# Substitutions in a minibinder against UPF0235 protein HRbin37_00470

The target is the bacterial UPF0235 protein HRbin37_00470.

Target sequence: MPDPAEYFITKVIVQPKSTRDEIAGYENETLRVRVTSPPQQGKANERLREVIAREFKIPKSQVKILKGEKTRIKKILIQGITEDLFKSYIAKIAK

Starting binder: DAIAASAKRHKSNVTTTYAKVADALPEENRKQLKKLRKSIMADLLKALKGDSKAYKRAKKNARKFPDVIIEAFEKEEKEQ

All structures and outcomes are computed rather than measured, with each change judged from a prediction of how the two proteins meet.

## I70Y and F73V

What happens when the binder's third helix takes a tyrosine at 70 and a valine at 73? Predicted affinity falls sharply. In the starting design, Ile70 rests against target Lys64, and Phe73 covers target Leu66 and Lys67. The variant has no reliable placement. Enlarging one side chain while shrinking its neighbour may spoil the fit against these strand residues, but either could be responsible.

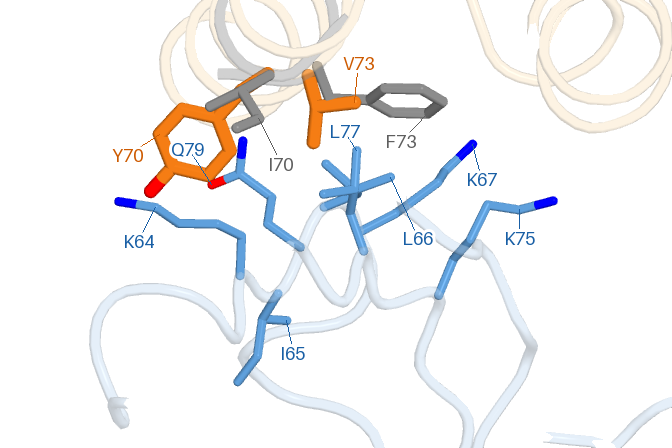
I70Y and F73V overlaid on the earlier pose near target Lys64, Leu66 and Lys67, with old side chains gray, new ones orange and target residues blue. In every panel, a dashed line is a polar contact in that particular model; a bond that most other predictions lack is treated as absent in the text.

## D67N and F73L

How does leucine at 73 fare alongside the loss of a charge at 67? This variant scores far below the parent sequence. Binder Asp67 only grazes target Gln79, while Phe73 lies on Leu66 and Lys67. Both substitutions look conservative, yet the model cannot settle on a complex, and the old contacts do not say why.

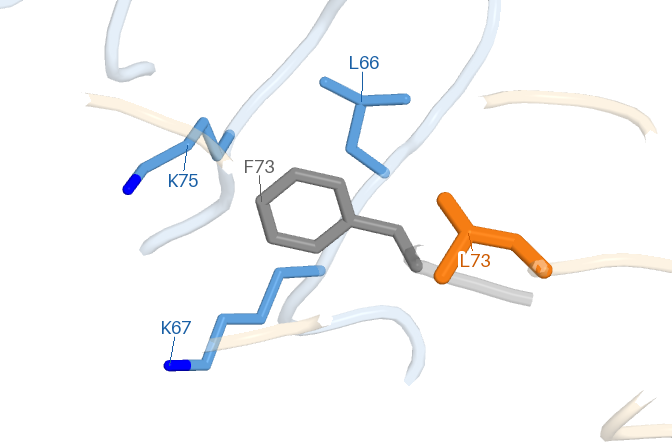
F73L beside target Leu66, Lys67 and Lys75.

## A24D and P66A

What follows from adding an acid to the first helix and removing a proline from the third? The pair is predicted to improve binding. Binder Ala24 hardly reaches target Lys67, whereas Asp24 forms salt bridges with both Lys67 and Lys75. Ala66 keeps the proline's contact with target Tyr7, though not with Leu77.

Elsewhere, binder Arg9 pairs with target Glu6, Asn13 hydrogen-bonds to the backbone of Tyr7, and Lys20 leans on Ile9. Binder Glu76 loses its bridge to Lys67, and Glu77 is no longer close to the like charge of target Glu69. Both the charge match and alanine's suitability for a helix could contribute. The two substitutions enter the parent sequence.

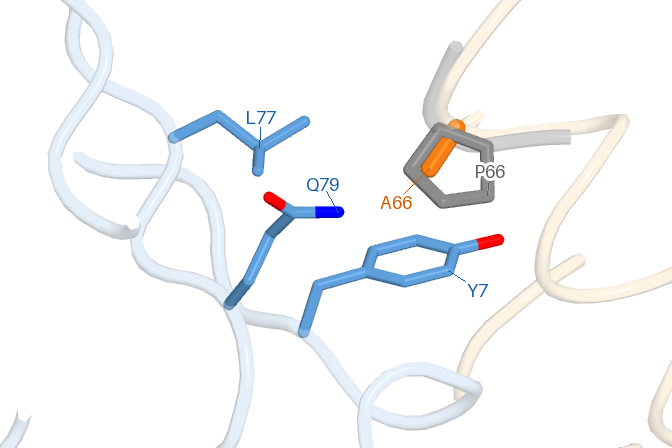
P66A with target Tyr7, Leu77 and Gln79.

## F65Y and A66N

Can two adjacent positions in the third helix become more polar? The result is expected to be a much weaker binder. Binder Phe65 only brushes target Tyr7, and Ala66 sits against it. No dependable pose remains after the change. Asparagine may suit the aromatic surface poorly, or the added hydroxyl at 65 may disturb the binder's own packing.

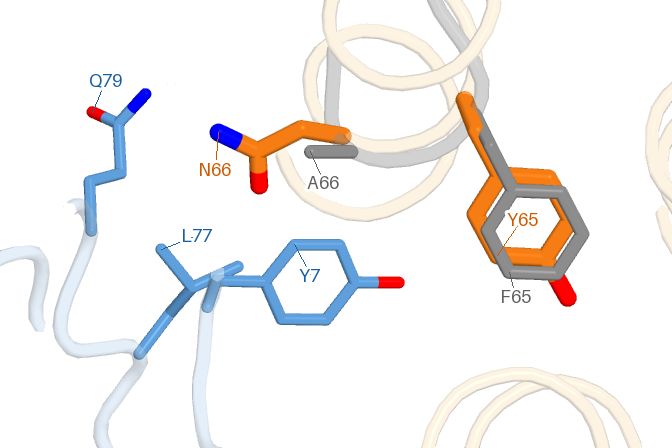
F65Y and A66N near target Tyr7 and Leu77.

## R9G

What does glycine do at position 9 of the first helix? Predicted affinity drops steeply. Binder Arg9 forms a salt bridge with Glu6 in the target's acidic N-terminal loop, and without it the model finds no convincing complex. Glycine removes the charge and also tends to loosen helices, so either effect may matter.

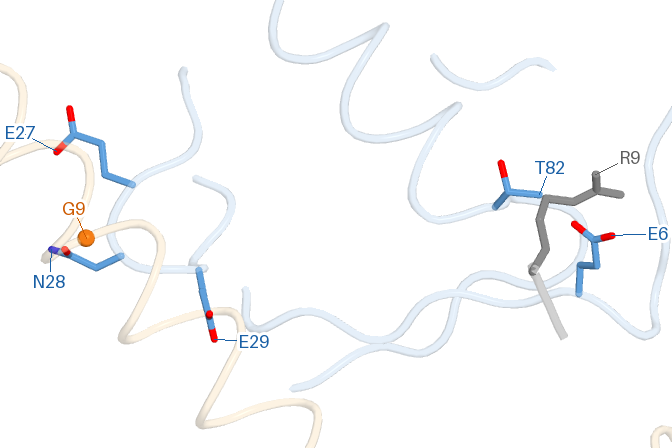
R9G overlaid on the earlier pose, near target Glu6 and Glu29.

## H10K

Would lysine serve at the next position along? It is predicted to impair binding severely. Binder His10 nestles against target Ala5 and Glu6, while the lysine variant cannot be placed with confidence. A positive charge might seem suited to this acidic loop, but the result suggests that a flat ring provides packing that a flexible chain does not.

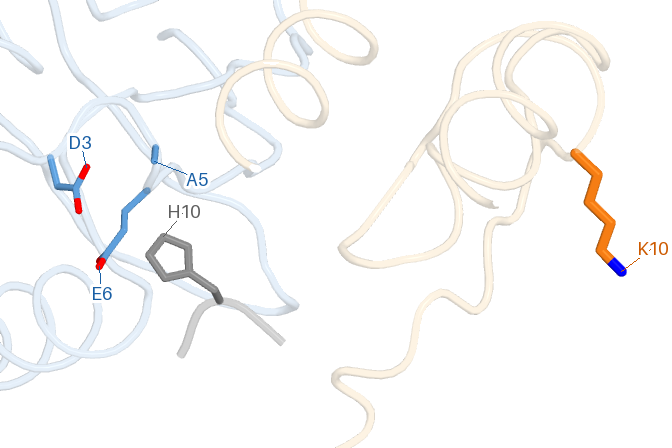
H10K overlaid on the earlier pose, beside target Asp3, Ala5 and Glu6.

## H10Y, R63K and E77A

What about tyrosine at 10, with two substitutions in the third helix? Predicted affinity is essentially unchanged. Binder Tyr10 keeps the contacts with target Ala5 and Glu6, and also touches and hydrogen-bonds to Asp3. Lys63 settles on target Pro4, which Arg63 only skims. Ala77 gives up the glutamate's hydrogen bond to the backbone of target Gly68.

A ring at 10 appears acceptable, although gains and losses may cancel here. The parent sequence stays as it is.

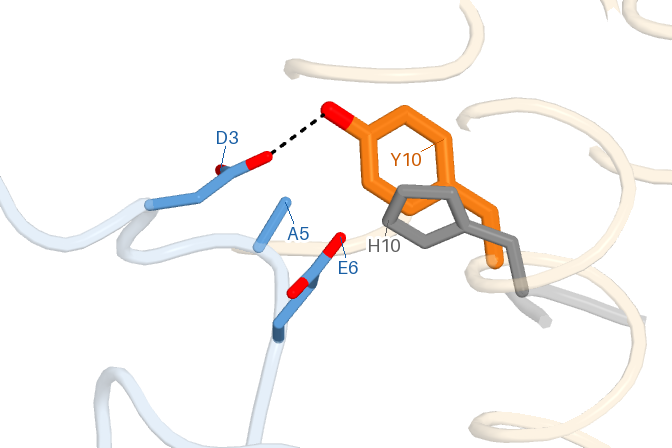
H10Y with target Asp3, Ala5 and Glu6.

## K20R and F73W

Is there room for larger side chains of similar chemistry at 20 and 73? The variant scores well below the parent sequence. Binder Lys20 lies along target Ile9 and hydrogen-bonds to its backbone, while its own backbone bonds to target Lys75. Phe73 covers Leu66 and Lys67. With no trustworthy pose for the variant, crowding at either site is only a possible explanation.

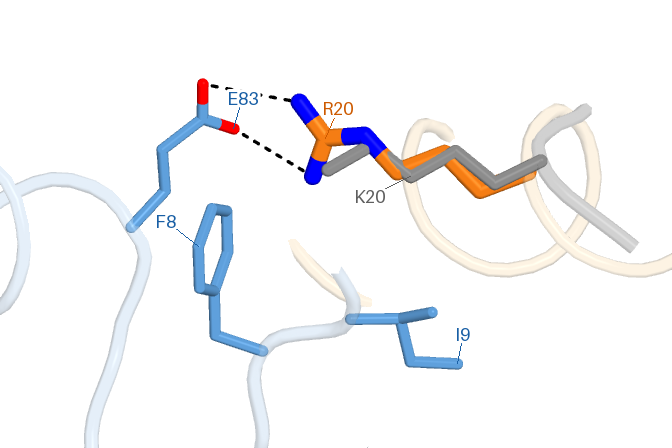
K20R near target Phe8, Ile9 and Glu83.

## I70F

How does phenylalanine alone do at 70? Predicted affinity falls. Binder Ile70 touches target Lys64 and Leu77; Phe70 keeps Lys64 but trades Leu77 for Leu66. Binder Glu77 also comes close to target Glu69 again, an unfavorable pairing. The branched aliphatic side chain seems to fit this site better than a ring, which is consistent with the earlier variant carrying I70Y.

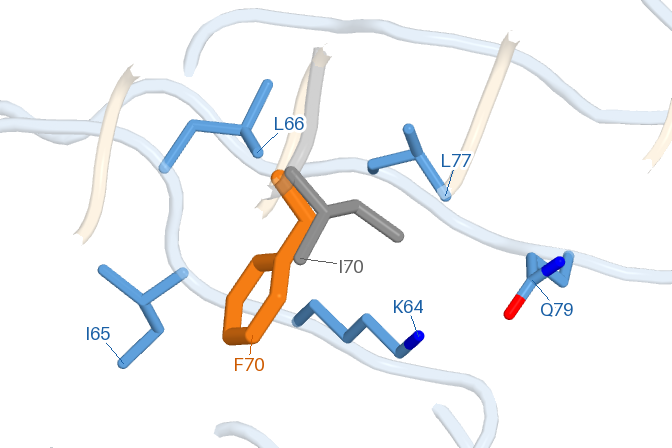
I70F among target Lys64, Leu66 and Leu77.

## H10K, R63A and E77A

What if lysine at 10 comes with alanines at 63 and 77? A far weaker binder is expected. The substitutions remove binder His10 from target Ala5 and Glu6, the light touch of Arg63 on Pro4 and Ala5, and the bond from Glu77 to the Gly68 backbone. No clear pose emerges. H10K does this much on its own, so little can be learned about the alanines.

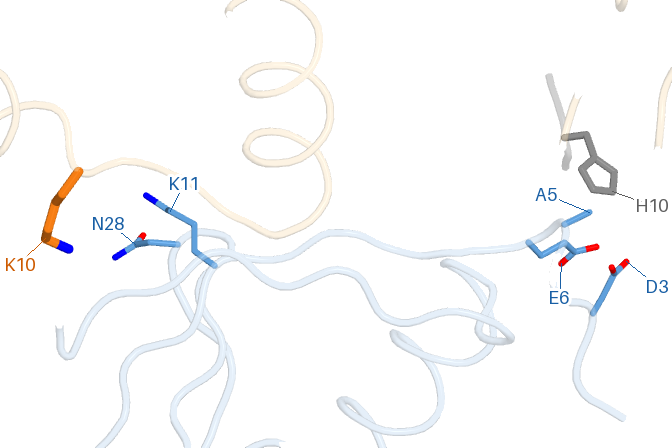
H10K overlaid on the earlier pose, near target Asp3, Ala5 and Glu6.

## N13D and K20A

How does the first helix respond to gaining an acid and losing a base? Predicted affinity falls a long way. Binder Asn13 and Lys20 hydrogen-bond to the backbones of target Tyr7 and Ile9, respectively, and rest against those residues. Neither aspartate nor alanine normally donates a side-chain hydrogen bond. Losing both donors along this strand could explain why the variant has no well-defined pose.

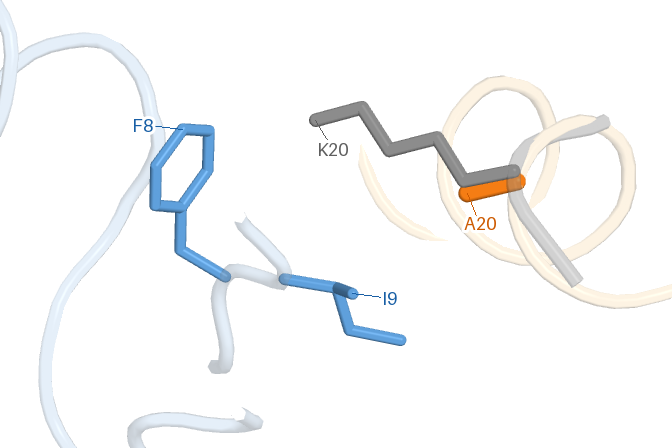
K20A beside target Phe8 and Ile9.

## A62L and F73I

What do aliphatic substitutions at 62 and 73 bring? They are predicted to impair binding greatly. Binder Ala62 is barely within reach of target Ala5 and Tyr7, and Phe73 lies over Leu66 and Lys67. The variant's placement is uncertain. Leucine may fit poorly near Tyr7, or isoleucine's branch near the backbone may be awkward at 73.

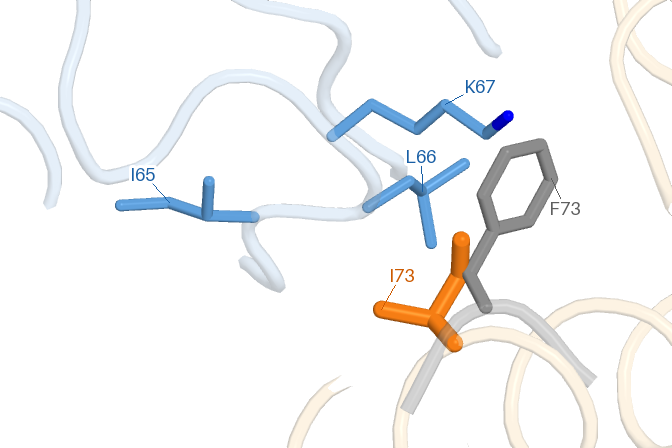
F73I with target Ile65, Leu66 and Lys67.

## T17L, R63L and F65I

What comes of placing aliphatic residues at three positions across both helices? The variant scores far below the parent sequence. Binder Thr17 fits against target Tyr7 and Ile9, while Arg63 skims Pro4 and Ala5, and Phe65 skims Tyr7. The model gives no reliable complex. Leucine may be too large at 17, though the other substitutions could equally be responsible.

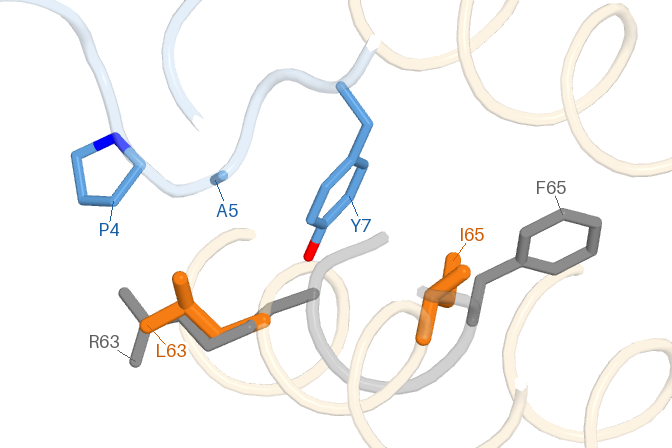
R63L and F65I near target Pro4, Ala5 and Tyr7.

## H10K and F65I

And when lysine at 10 is paired with isoleucine at 65? Predicted affinity again drops heavily, with no settled pose. The binder loses the His10 ring beside target Ala5 and Glu6, and the slight contact of Phe65 with Tyr7. H10K is enough to account for this, leaving the effect of F65I unknown.

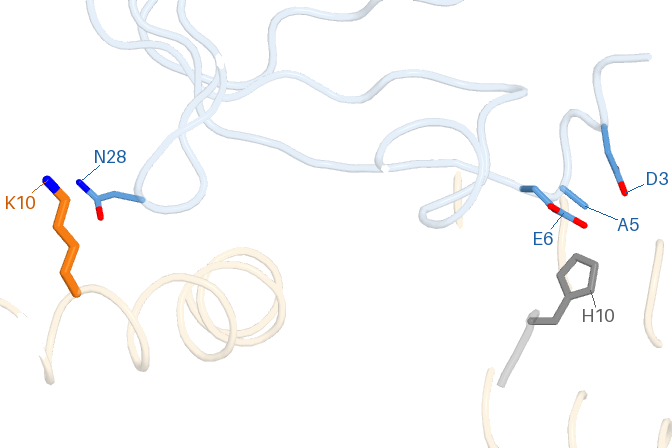
H10K overlaid on the earlier pose, with target Asp3, Ala5 and Glu6.

## F73L

What does leucine at 73 do by itself? It scores about level with the parent sequence. Binder Leu73 keeps target Leu66 but lets go of Lys67, against which binder Asp24 and Glu77 now rest. Glu77 also hydrogen-bonds to the backbone of target Glu69.

An aromatic ring is therefore not essential here. The earlier loss with D67N and F73L may reflect D67N, the combination, or the different parent sequence. Phe73 is retained.

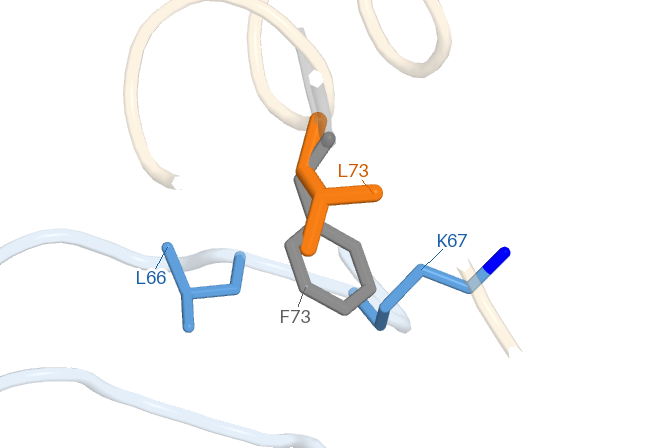
F73L beside target Leu66 and Lys67.

## A62D

How does aspartate fare at 62 in the third helix? Predicted affinity rises. Where binder Ala62 only grazes target Ala5 and Tyr7, Asp62 both packs against Tyr7 and hydrogen-bonds to it. A short carboxylate is a natural partner for a tyrosine hydroxyl, which probably explains the gain.

Binder Asp24 also gains packing with target Lys67, and Glu77 with Glu69, while Asn13 loses its packing against Tyr7. A62D is carried forward.

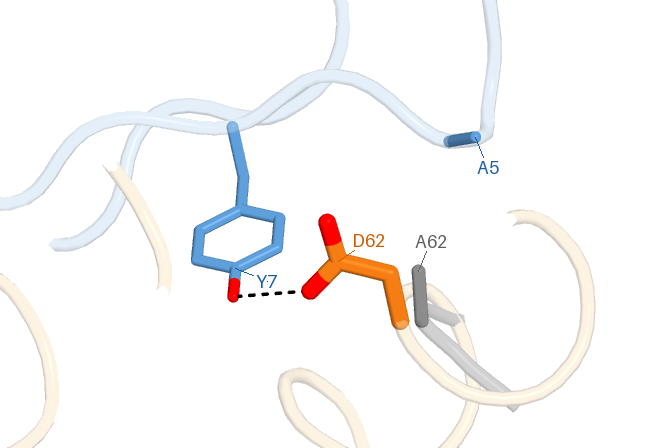
A62D with target Ala5 and Tyr7.

## T16R, T17S and R63A

What happens when position 16 lengthens while 17 and 63 shorten? The variant is expected to be a stronger binder. Binder Thr16 has no lasting contact, but Arg16 reaches target Glu29, in a loop, and Glu83, in a helix. It forms salt bridges with both, despite the nearby positive charge of target Lys87. Ser17 only brushes Tyr7 and Ile9, against which Thr17 packs, and Ala63 sits more closely on Pro4 than Arg63 does.

Binder His10 gains a hydrogen bond to the backbone of target Ala5, and Val21 meets Ile9, while Ile70 leaves Lys64. The new salt bridges are a plausible source of the gain, but no variant isolates them. All three substitutions are kept.

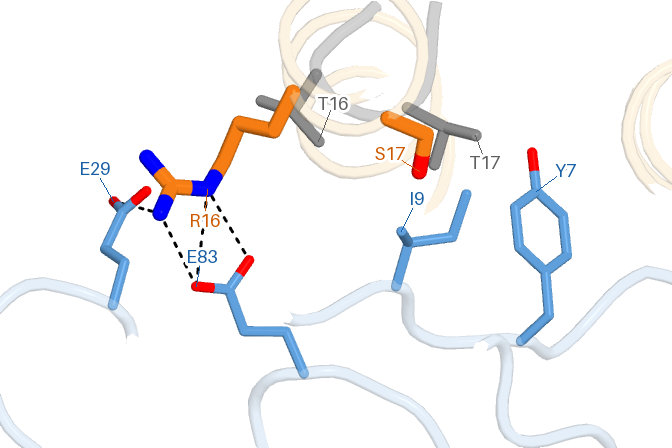
T16R and T17S with target Tyr7, Ile9, Glu29 and Glu83.

## The resulting design

The best design carries T16R, T17S, A24D, A62D, R63A and P66A. It scores far above the starting binder, and its interface is predicted with confidence.

Final binder: DAIAASAKRHKSNVTRSYAKVADDLPEENRKQLKKLRKSIMADLLKALKGDSKAYKRAKKNDAKFADVIIEAFEKEEKEQ

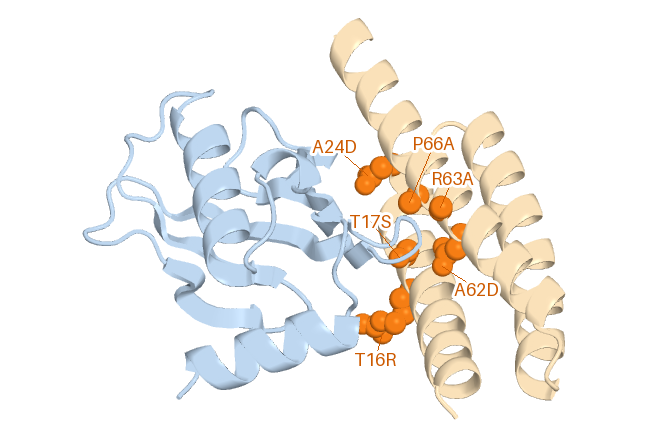
The whole final complex, with the target pale blue, the binder pale orange and side chains that differ from the start as orange spheres.

## What this target wants from a binder

Along the binder's first helix, the predictions favor hydrogen bonds to the target backbone: His10 to Ala5, Asn13 to Tyr7, and Lys20 to Ile9. They also favor matched charges, with binder Arg16 between target Glu29 and Glu83, and Asp24 between Lys67 and Lys75. Position 10 appears to need a ring, either histidine or possibly tyrosine.

Along the third helix, they favor binder Asp62 bonded to target Tyr7, with small alanines at 63 and 66 against Pro4 and Tyr7. Binder Lys59 pairs with target Asp3. Ile69, Ile70 and Phe73, joined by Val21 from the first helix, cover the hydrophobic strand residues Ile9, Leu66 and Leu77. Leucine also serves at 73.

The clearest things to avoid are glycine at 9, lysine at 10 and phenylalanine at 70, each predicted to weaken binding on its own. Replacing Asn13, Lys20 or Phe65, or putting valine, isoleucine or tryptophan at 73, also looks risky, though that evidence comes only from combined substitutions.